The surface covered by the nanobody lay where a helix ran beside the edge of a β-sheet, in a bacterial protein containing a muconolactone isomerase domain. It combined a patch of nonpolar side chains, accessible strand backbone and several charged groups.

Target sequence: MQLMIVGEHELGRWKEIREKVSRIFNQPPPGVRILHRYATLNGNLTFAIIEAEREEEVAKLMTELSAMSRYTVYPIYEVGEREQAEVVKEESFDSMHGPI

Starting nanobody sequence: QVQLQESGGGLVQAGGSLRLSCAASGRTGIISTMGWFRQAPGKEREFVTAIVTIGGSTNYADSVKGRFTISRDNAKNTAYLQMNSLKPEDTAVYYCAGTKYWDTTLSEDYAYWGQGTQVTVSS

Predicted structure:
């Protein structure tokens, strides 16, 4: 499953935590792969795209990150990858956001 | 937007059990964490428990650990709070709440709130 991790940081918070956050992403839980990481120039938002085999390992990563700032997780899929026509299951989207 | 509706409150004797439900409707896909807060007369609203939507990790206030259990039914967009070994000090209005943020216990991080359901525990 592919996920977008969005961090929302109060003014100056990203500067304080970015090295610790980078260390966490450099040693991710087993079965978690970090595809891309970005920050806005003023550091108020950060983005990470990850690939994960199990929700349990996502929860481990997110517990560490959430101790330092505010994070939201979105299930995503790549738009336009027709040759890789991965099954985007309604269950997978519902499971990640949960039936609410 | 997102609507939350609690049910299952009522009057119960000390030592008894109740199960609360929180049904979510609307644009529910933006919720990463569902939680329960409670407010007793004359007190500030306090965190009780929360569950994250991905992986199902839970968090409990110390005062309820071992007695309360939070769970989710993914198919019904519903969170449940099983309350066992109830004490008179558990008497409060219980609020279901939702947030886009991962696993937070701070009430100010929760954007969506139910209207509350009364739980009364008699001695």
């Amino acid at each position: 499953m592919q996920l977008m991790i969005v961090g929302e940081h109060e003014l100056g918070r990203w500067k304080e935590i970015r090295e610790k956050v980078s260390r966490i992403f450099n040693q991710p839980p087993p079965g978690v792969r970090i595809l891309h990481r970005y920050a806005t120039l003023n550091g108020n938002l950060t983005f990470a795209i990850i690939e994960a085999e199990r929700e349990e390992e996502v929860a481990k990563l997110m517990t560490e990150l959430s101790a330092m700032s505010r994070y939201t997780v979105y299930p995503i899929y790549e738009v336009g990858e027709r040759e890789q026509a991965e099954v985007v299951k309604e269950e997978s989207f519902d499971s990640m956001h949960g039936p609410i | 937007q997102v609507q939350l509706q609690e049910s299952g409150g009522g009057l119960v004797q000390a030592g008894g059990s109740l199960r609360l439900s929180c049904a979510a409707s609307g644009r529910t896909g933006i919720i990463s964490t569902m939680g329960w807060f409670r407010q007793a007369p004359g007190k500030e609203r306090e965190f009780v428990t929360a569950i994250v939507t991905i992986g199902g990790s839970t968090n409990y206030a110390d005062s309820v650990k071992g007695r309360f259990t939070i769970s989710r039914d993914n198919a019904k967009n519903t969170a449940y709070l099983q309350m066992n070994s109830l004490k008179p000090e558990d008497t409060a209005v219980y609020y279901c709440a939702g947030t886009k943020y991962w696993d937070t216990t701070l009430s100010e991080d929760y954007a969506y709130w139910g209207q509350g359901t009364q739980v009364t525990v008699s001695s």

All structures and binding outcomes described here came from a model, and none was measured. Numbering is sequential along each chain and follows no antibody scheme.

At the start, the binder's CDR2 rested against target E55, V58, V73 and M96. Its CDR3 reached from the helix to strand residues E8 and R70 through V73, while CDR1 and the framework met the target's tail at P99 and I100. Each candidate was made from the best design so far, the parent sequence, and compared with it.

The first candidate was T28D/I54D/Y101K. In the binder, T28 (CDR1) had lain against target I100, and I54 (CDR2) against E55, V58, V73 and M96. Y101 (CDR3) had packed on target E8 and R70 and hydrogen-bonded to E8. Predicted binding was sharply reduced, and no reliable pose emerged. An aspartate beside two valines and a glutamate was probably unwelcome, though any of the mutations could have contributed.

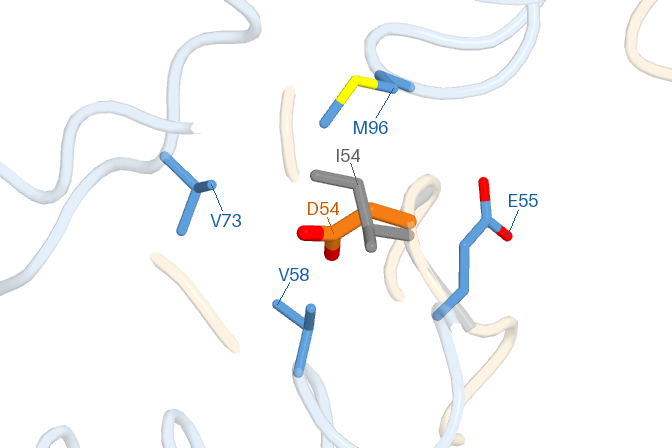
I54D overlaid on the parent's pose, with the old side chain gray, the new one orange and target E55, V58, V73 and M96 blue. These views use one predicted model apiece and draw its polar contacts as dashes; a bond that most other predictions lack is treated as absent in the text.

I54P/Y101R/D109L changed the same isoleucine and tyrosine, along with CDR3's D109, which had formed a salt bridge with target R70. It came out far behind in the prediction and could not be placed with confidence. Proline may have distorted CDR2, while the other mutations removed the pairings around E8 and R70.

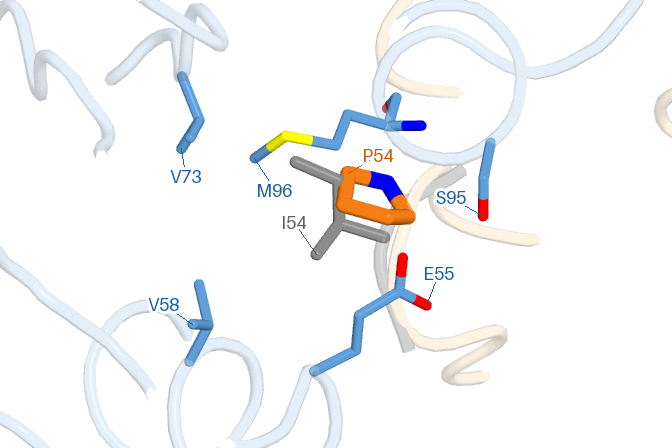
I54P laid onto the parent's pose, near target E55, V58, V73 and M96.

In G29D/L106S/D109Y, the salt-bridging aspartate was replaced along with G29 (CDR1), which had grazed target H97 and I100, and L106 (CDR3), which had grazed R70. Predicted binding was essentially unchanged, and the parent was kept. Y109 packed against R70, while D29 and S106 found no lasting partner. The pose shifted, and binder W102 lost contact with target S66. The salt bridge thus seemed dispensable, at least with an aromatic ring in its place.

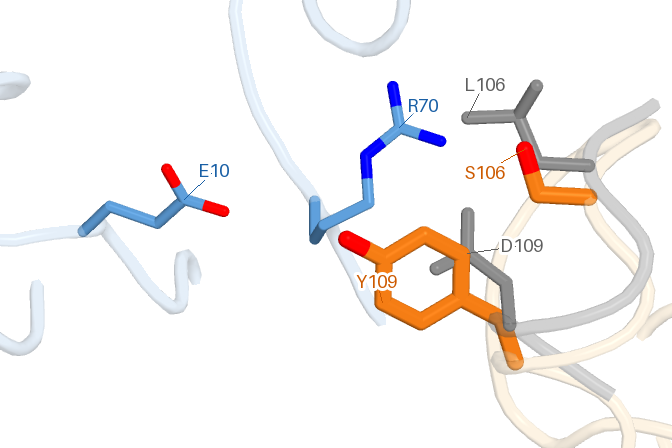
D109Y and L106S with target E10 and R70.

K100F/Y101F/D109E altered the CDR3 residues facing the strands. Besides the contacts of Y101 and D109, it affected those of binder K100, which had a salt bridge to target E8 and met T72 through packing and a backbone hydrogen bond. The candidate was far inferior by the score, with no dependable pose. Neither phenylalanine could offer E8 a charge or a hydroxyl, a likelier cause than the conservative D109E.

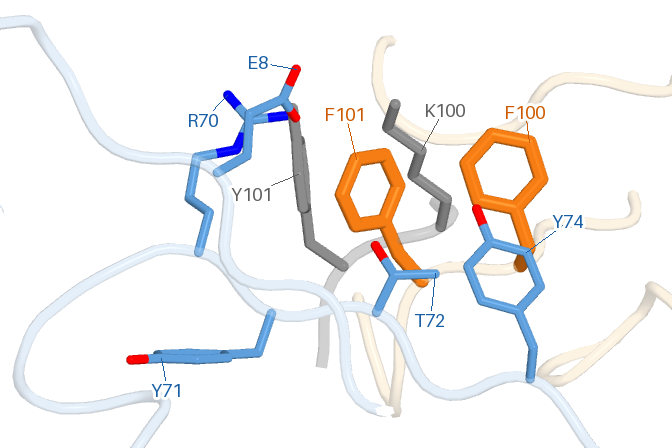
Y101F and K100F beside target E8, R70, T72 and Y74.

G55D/Y101D/D109Q again changed the residues at target E8 and R70, together with CDR2's G55, whose backbone had hydrogen-bonded to target E55. By the model it was much less likely to bind, and its placement was uncertain. Both new aspartates would have faced glutamates, making charge repulsion a plausible explanation.

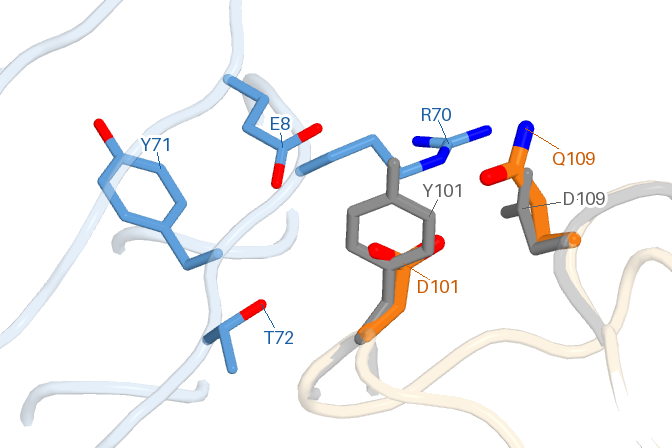
Y101D and D109Q laid onto the parent's pose, near target E8 and R70.

G29W/G55Y put aromatic rings on two glycines, one at the fringe of the target's tail and the other bonded to target E55. It came out behind in the prediction, without a trustworthy pose. Glycine permits close approach and unusual backbone angles, and either loop may have needed that freedom.

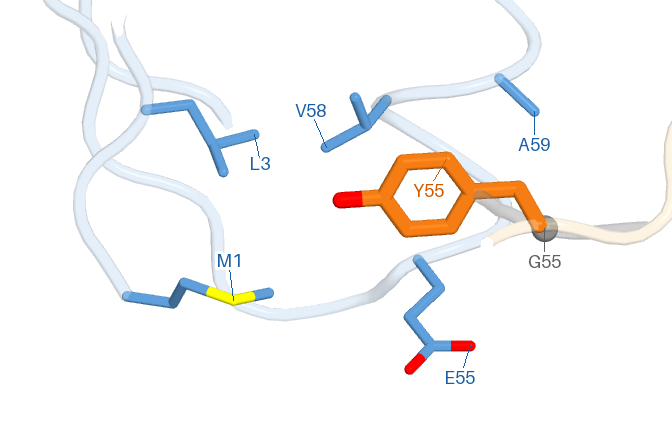
G55Y with target M1, L3, E55, V58 and A59.

S32N/T104S changed S32 in CDR1, which had only brushed target T72 and V73, and T104 in CDR3, which had no steady contact. Predicted binding was greatly improved, and this became the parent sequence. In a shifted pose, N32 packed on T72 and V73 and hydrogen-bonded to the backbone of V73, while S104 remained free of the target. Asparagine reaches farther than serine, and its amide suits an exposed strand edge. That made it the likelier contributor, although it was not tested alone.

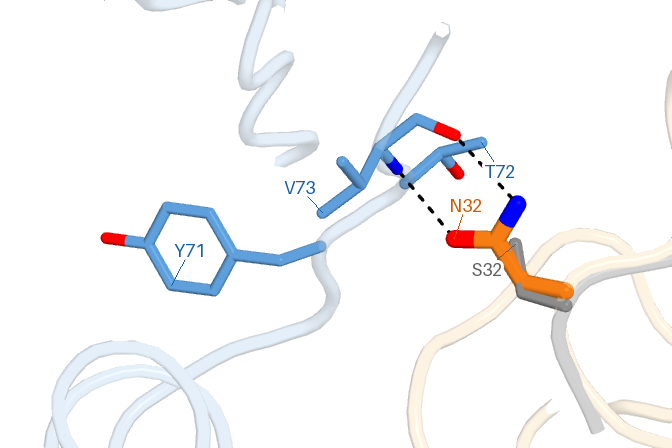
S32N beside target Y71, T72 and V73.

N32Y/W102Y replaced that asparagine and the CDR3 tryptophan. W102 had packed on target A59, M62, S66 and V73 while its backbone paired with that of Y71. The candidate was much inferior by the score, and the model found no convincing pose. Tyrosine may have been too bulky at position 32, too small and polar at 102, or both.

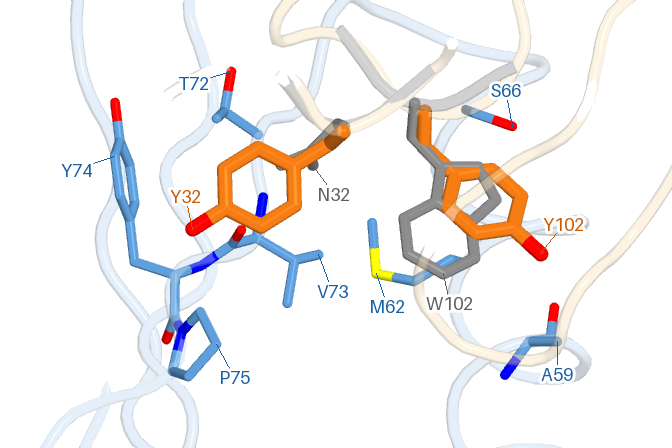
W102Y and N32Y laid onto the parent's pose, near target A59, M62, S66, T72 and V73.

Next came G55P/Y101G/L106Q, at binder positions that had bonded to target E55, engaged E8 and R70, and skimmed R70, respectively. A large reduction in predicted binding followed, and the pose was unresolved. Proline has no backbone NH to donate, and glycine keeps nothing of tyrosine's side chain, so two anchors were probably lost together.

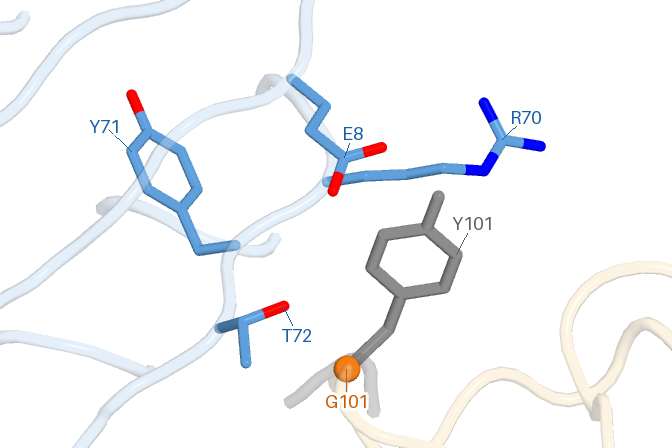
Y101G laid onto the parent's pose, near target E8 and R70.

I54R/Y101F exchanged the isoleucine, which now rested on target E55, V58 and V73, and removed the tyrosine hydroxyl that had bonded to E8. The model judged it far less likely to bind and gave no firm placement. Arginine could in principle have paired with E55, but it was probably a poor fit against the valines. The cost of the missing hydroxyl could not be separated from this.

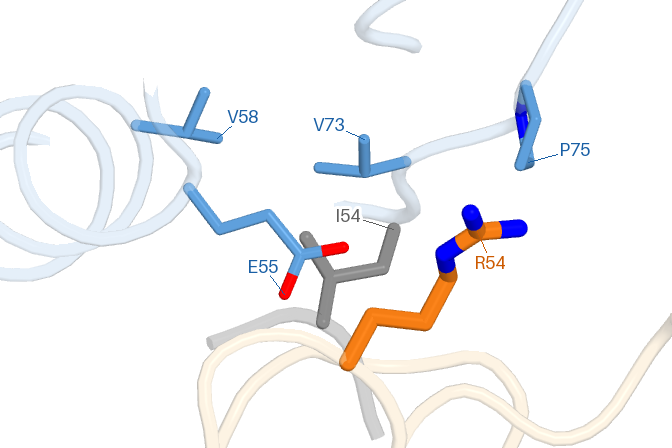
I54R laid onto the parent's pose, near target E55, V58 and V73.

I31L/S57I/S107E involved peripheral binder residues. I31 (CDR1) and S107 (CDR3) had no steady contact in the parent, and S57 (CDR2) only just reached target A59. The candidate was superior by the score and became the parent sequence. I57 packed on A59, whereas L31 and E107 still had no regular partner. Extending the nonpolar cover over the helix was the simplest explanation, though indirect effects of the other mutations remained possible.

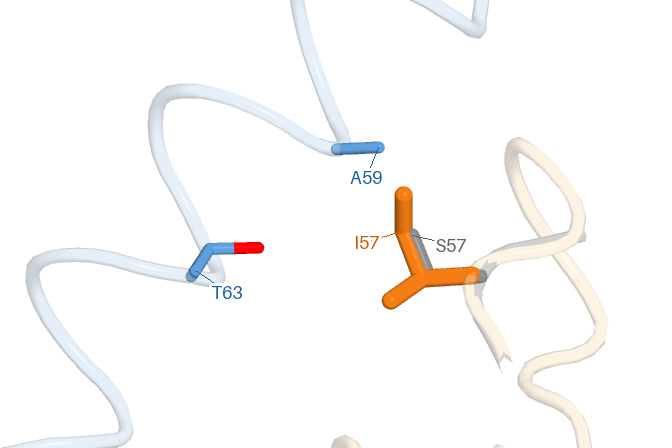
S57I beside target A59 and T63, with the old binder laid onto the new pose.

G29M/W102T changed a glycine by then clear of the target and the tryptophan lying on target A59, M62 and V73. It fell far behind in the prediction. The pose shifted, with M29 packing on target P75 and T102 hydrogen-bonding to S66 and the backbone of Y71. These additions apparently did not make up for the broad nonpolar surface of the indole ring.

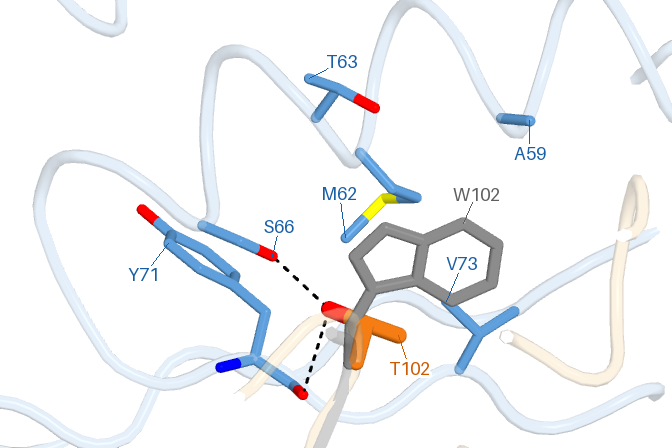
W102T among target A59, M62, S66, Y71 and V73.

I54F/G55S enlarged the CDR2 pair that had packed on target E55, V58 and V73 and hydrogen-bonded to E55. Predicted binding was reduced. F54 kept E55 and V58 and reached M1 and L3, but left V73. S55 merely grazed E55 and A59, without the backbone bond. Both residues may have been too large to preserve the loop's close fit.

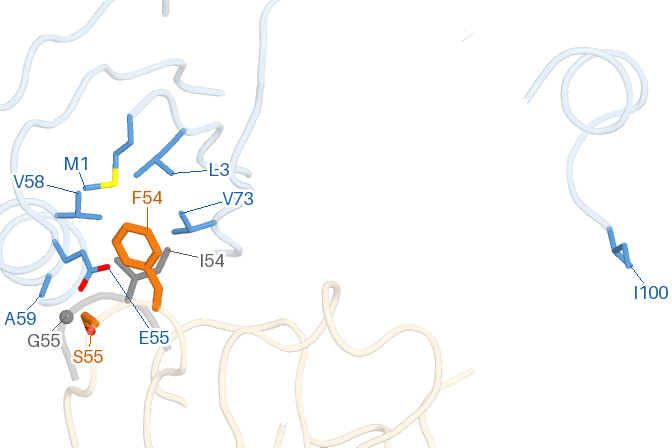
I54F and G55S with target M1, L3, E55, V58, A59 and V73.

Y101R/D109N replaced the tyrosine spanning target E8 and R70 and neutralized the aspartate paired with R70. It was markedly inferior by the score and lacked a credible pose. Since the salt bridge had earlier been lost with little effect, suspicion fell mainly on Y101R. Arginine might complement E8, but it would also bring a positive charge next to R70.

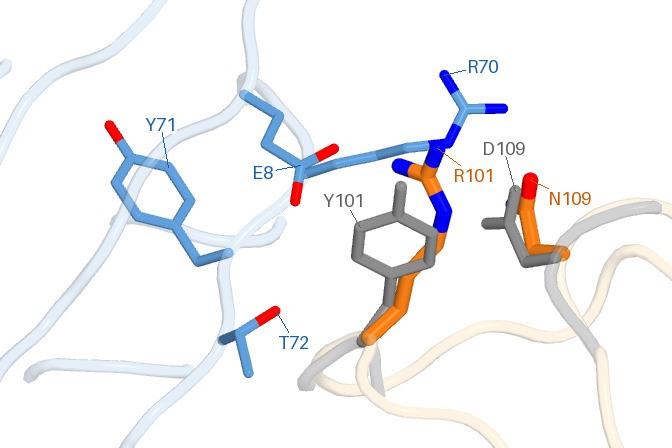
Y101R and D109N laid onto the parent's pose, near target E8 and R70.

N32L/W102F substituted nonpolar residues for the asparagine bonded to target V73 and the tryptophan covering A59, M62 and V73. By the model, binding became much less likely. L32 still packed on T72 and V73 but could not form the hydrogen bond. F102 kept A59, M62 and the backbone pairing with Y71, but traded V73 for T63. The pose shifted, and binder I54 lost its packing on E55. Both mutations plausibly loosened the hold on V73.

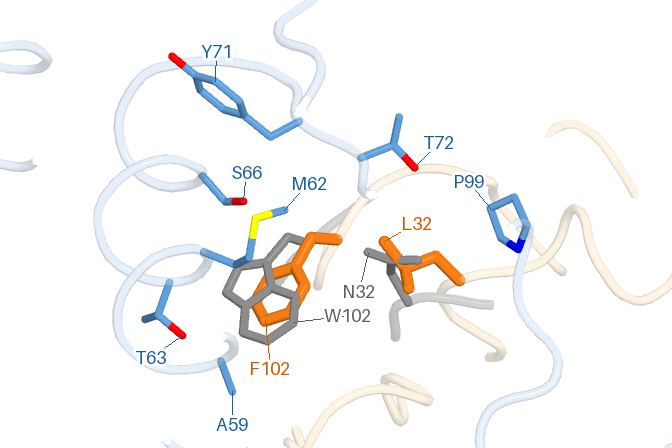
W102F and N32L with target A59, M62, T63, Y71 and T72.

L31I/N32S/S104T restored three starting residues. Of those replaced, only N32 had steadily touched the target, at T72 and V73. This candidate came out behind in the prediction. S32 hydrogen-bonded to the backbone of V73 but lacked the packing, and in the shifted pose binder I54 left V73 and reached L3. Taken with the leucine variant, this suggested that position 32 benefited from packing and hydrogen bonding together.

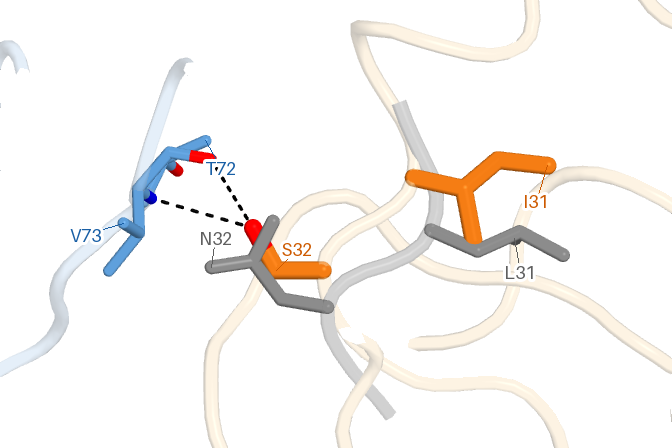
N32S and L31I with target T72 and V73.

The best design overall was therefore the parent carrying I31L/S32N/S57I/T104S/S107E. It was far superior to the start by the score, and its interface was predicted with confidence.

Final nanobody sequence: QVQLQESGGGLVQAGGSLRLSCAASGRTGILNTMGWFRQAPGKEREFVTAIVTIGGITNYADSVKGRFTISRDNAKNTAYLQMNSLKPEDTAVYYCAGTKYWDSTLEEDYAYWGQGTQVTVSS

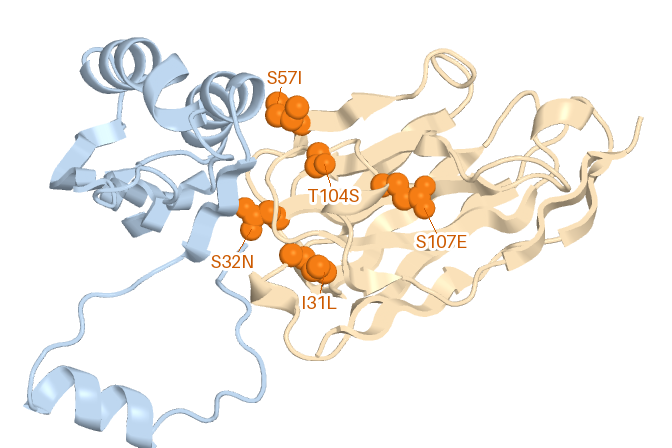
The final complex, with the target pale blue, the binder pale orange and side chains that differ from the start as orange spheres.

The predictions favored a binder that covered the nonpolar patch between helix and strand while hydrogen-bonding to the strand's backbone. Binder W102 supplied a large aromatic surface for target A59, M62 and V73, along with backbone pairing to Y71. Medium-sized aliphatic residues, I54 and I57, suited target V58, V73 and A59, and G55 let the backbone meet target E55. At position 32, asparagine offered both packing and a bond to the V73 backbone. Target E8 was served by the positive charge of binder K100 and the hydroxyl of Y101, whose ring also lay against R70. Position 109 accepted either aspartate or tyrosine beside R70, and the initial contacts with the target's tail were absent from the final interface.

The predictions disfavored charge, proline or extra bulk at binder position 54, a side chain at 55, a smaller residue at 102, and every tested replacement of K100, Y101 or N32. Because mutations always came in groups, these preferences were inferred from the pattern across candidates, and none was established singly.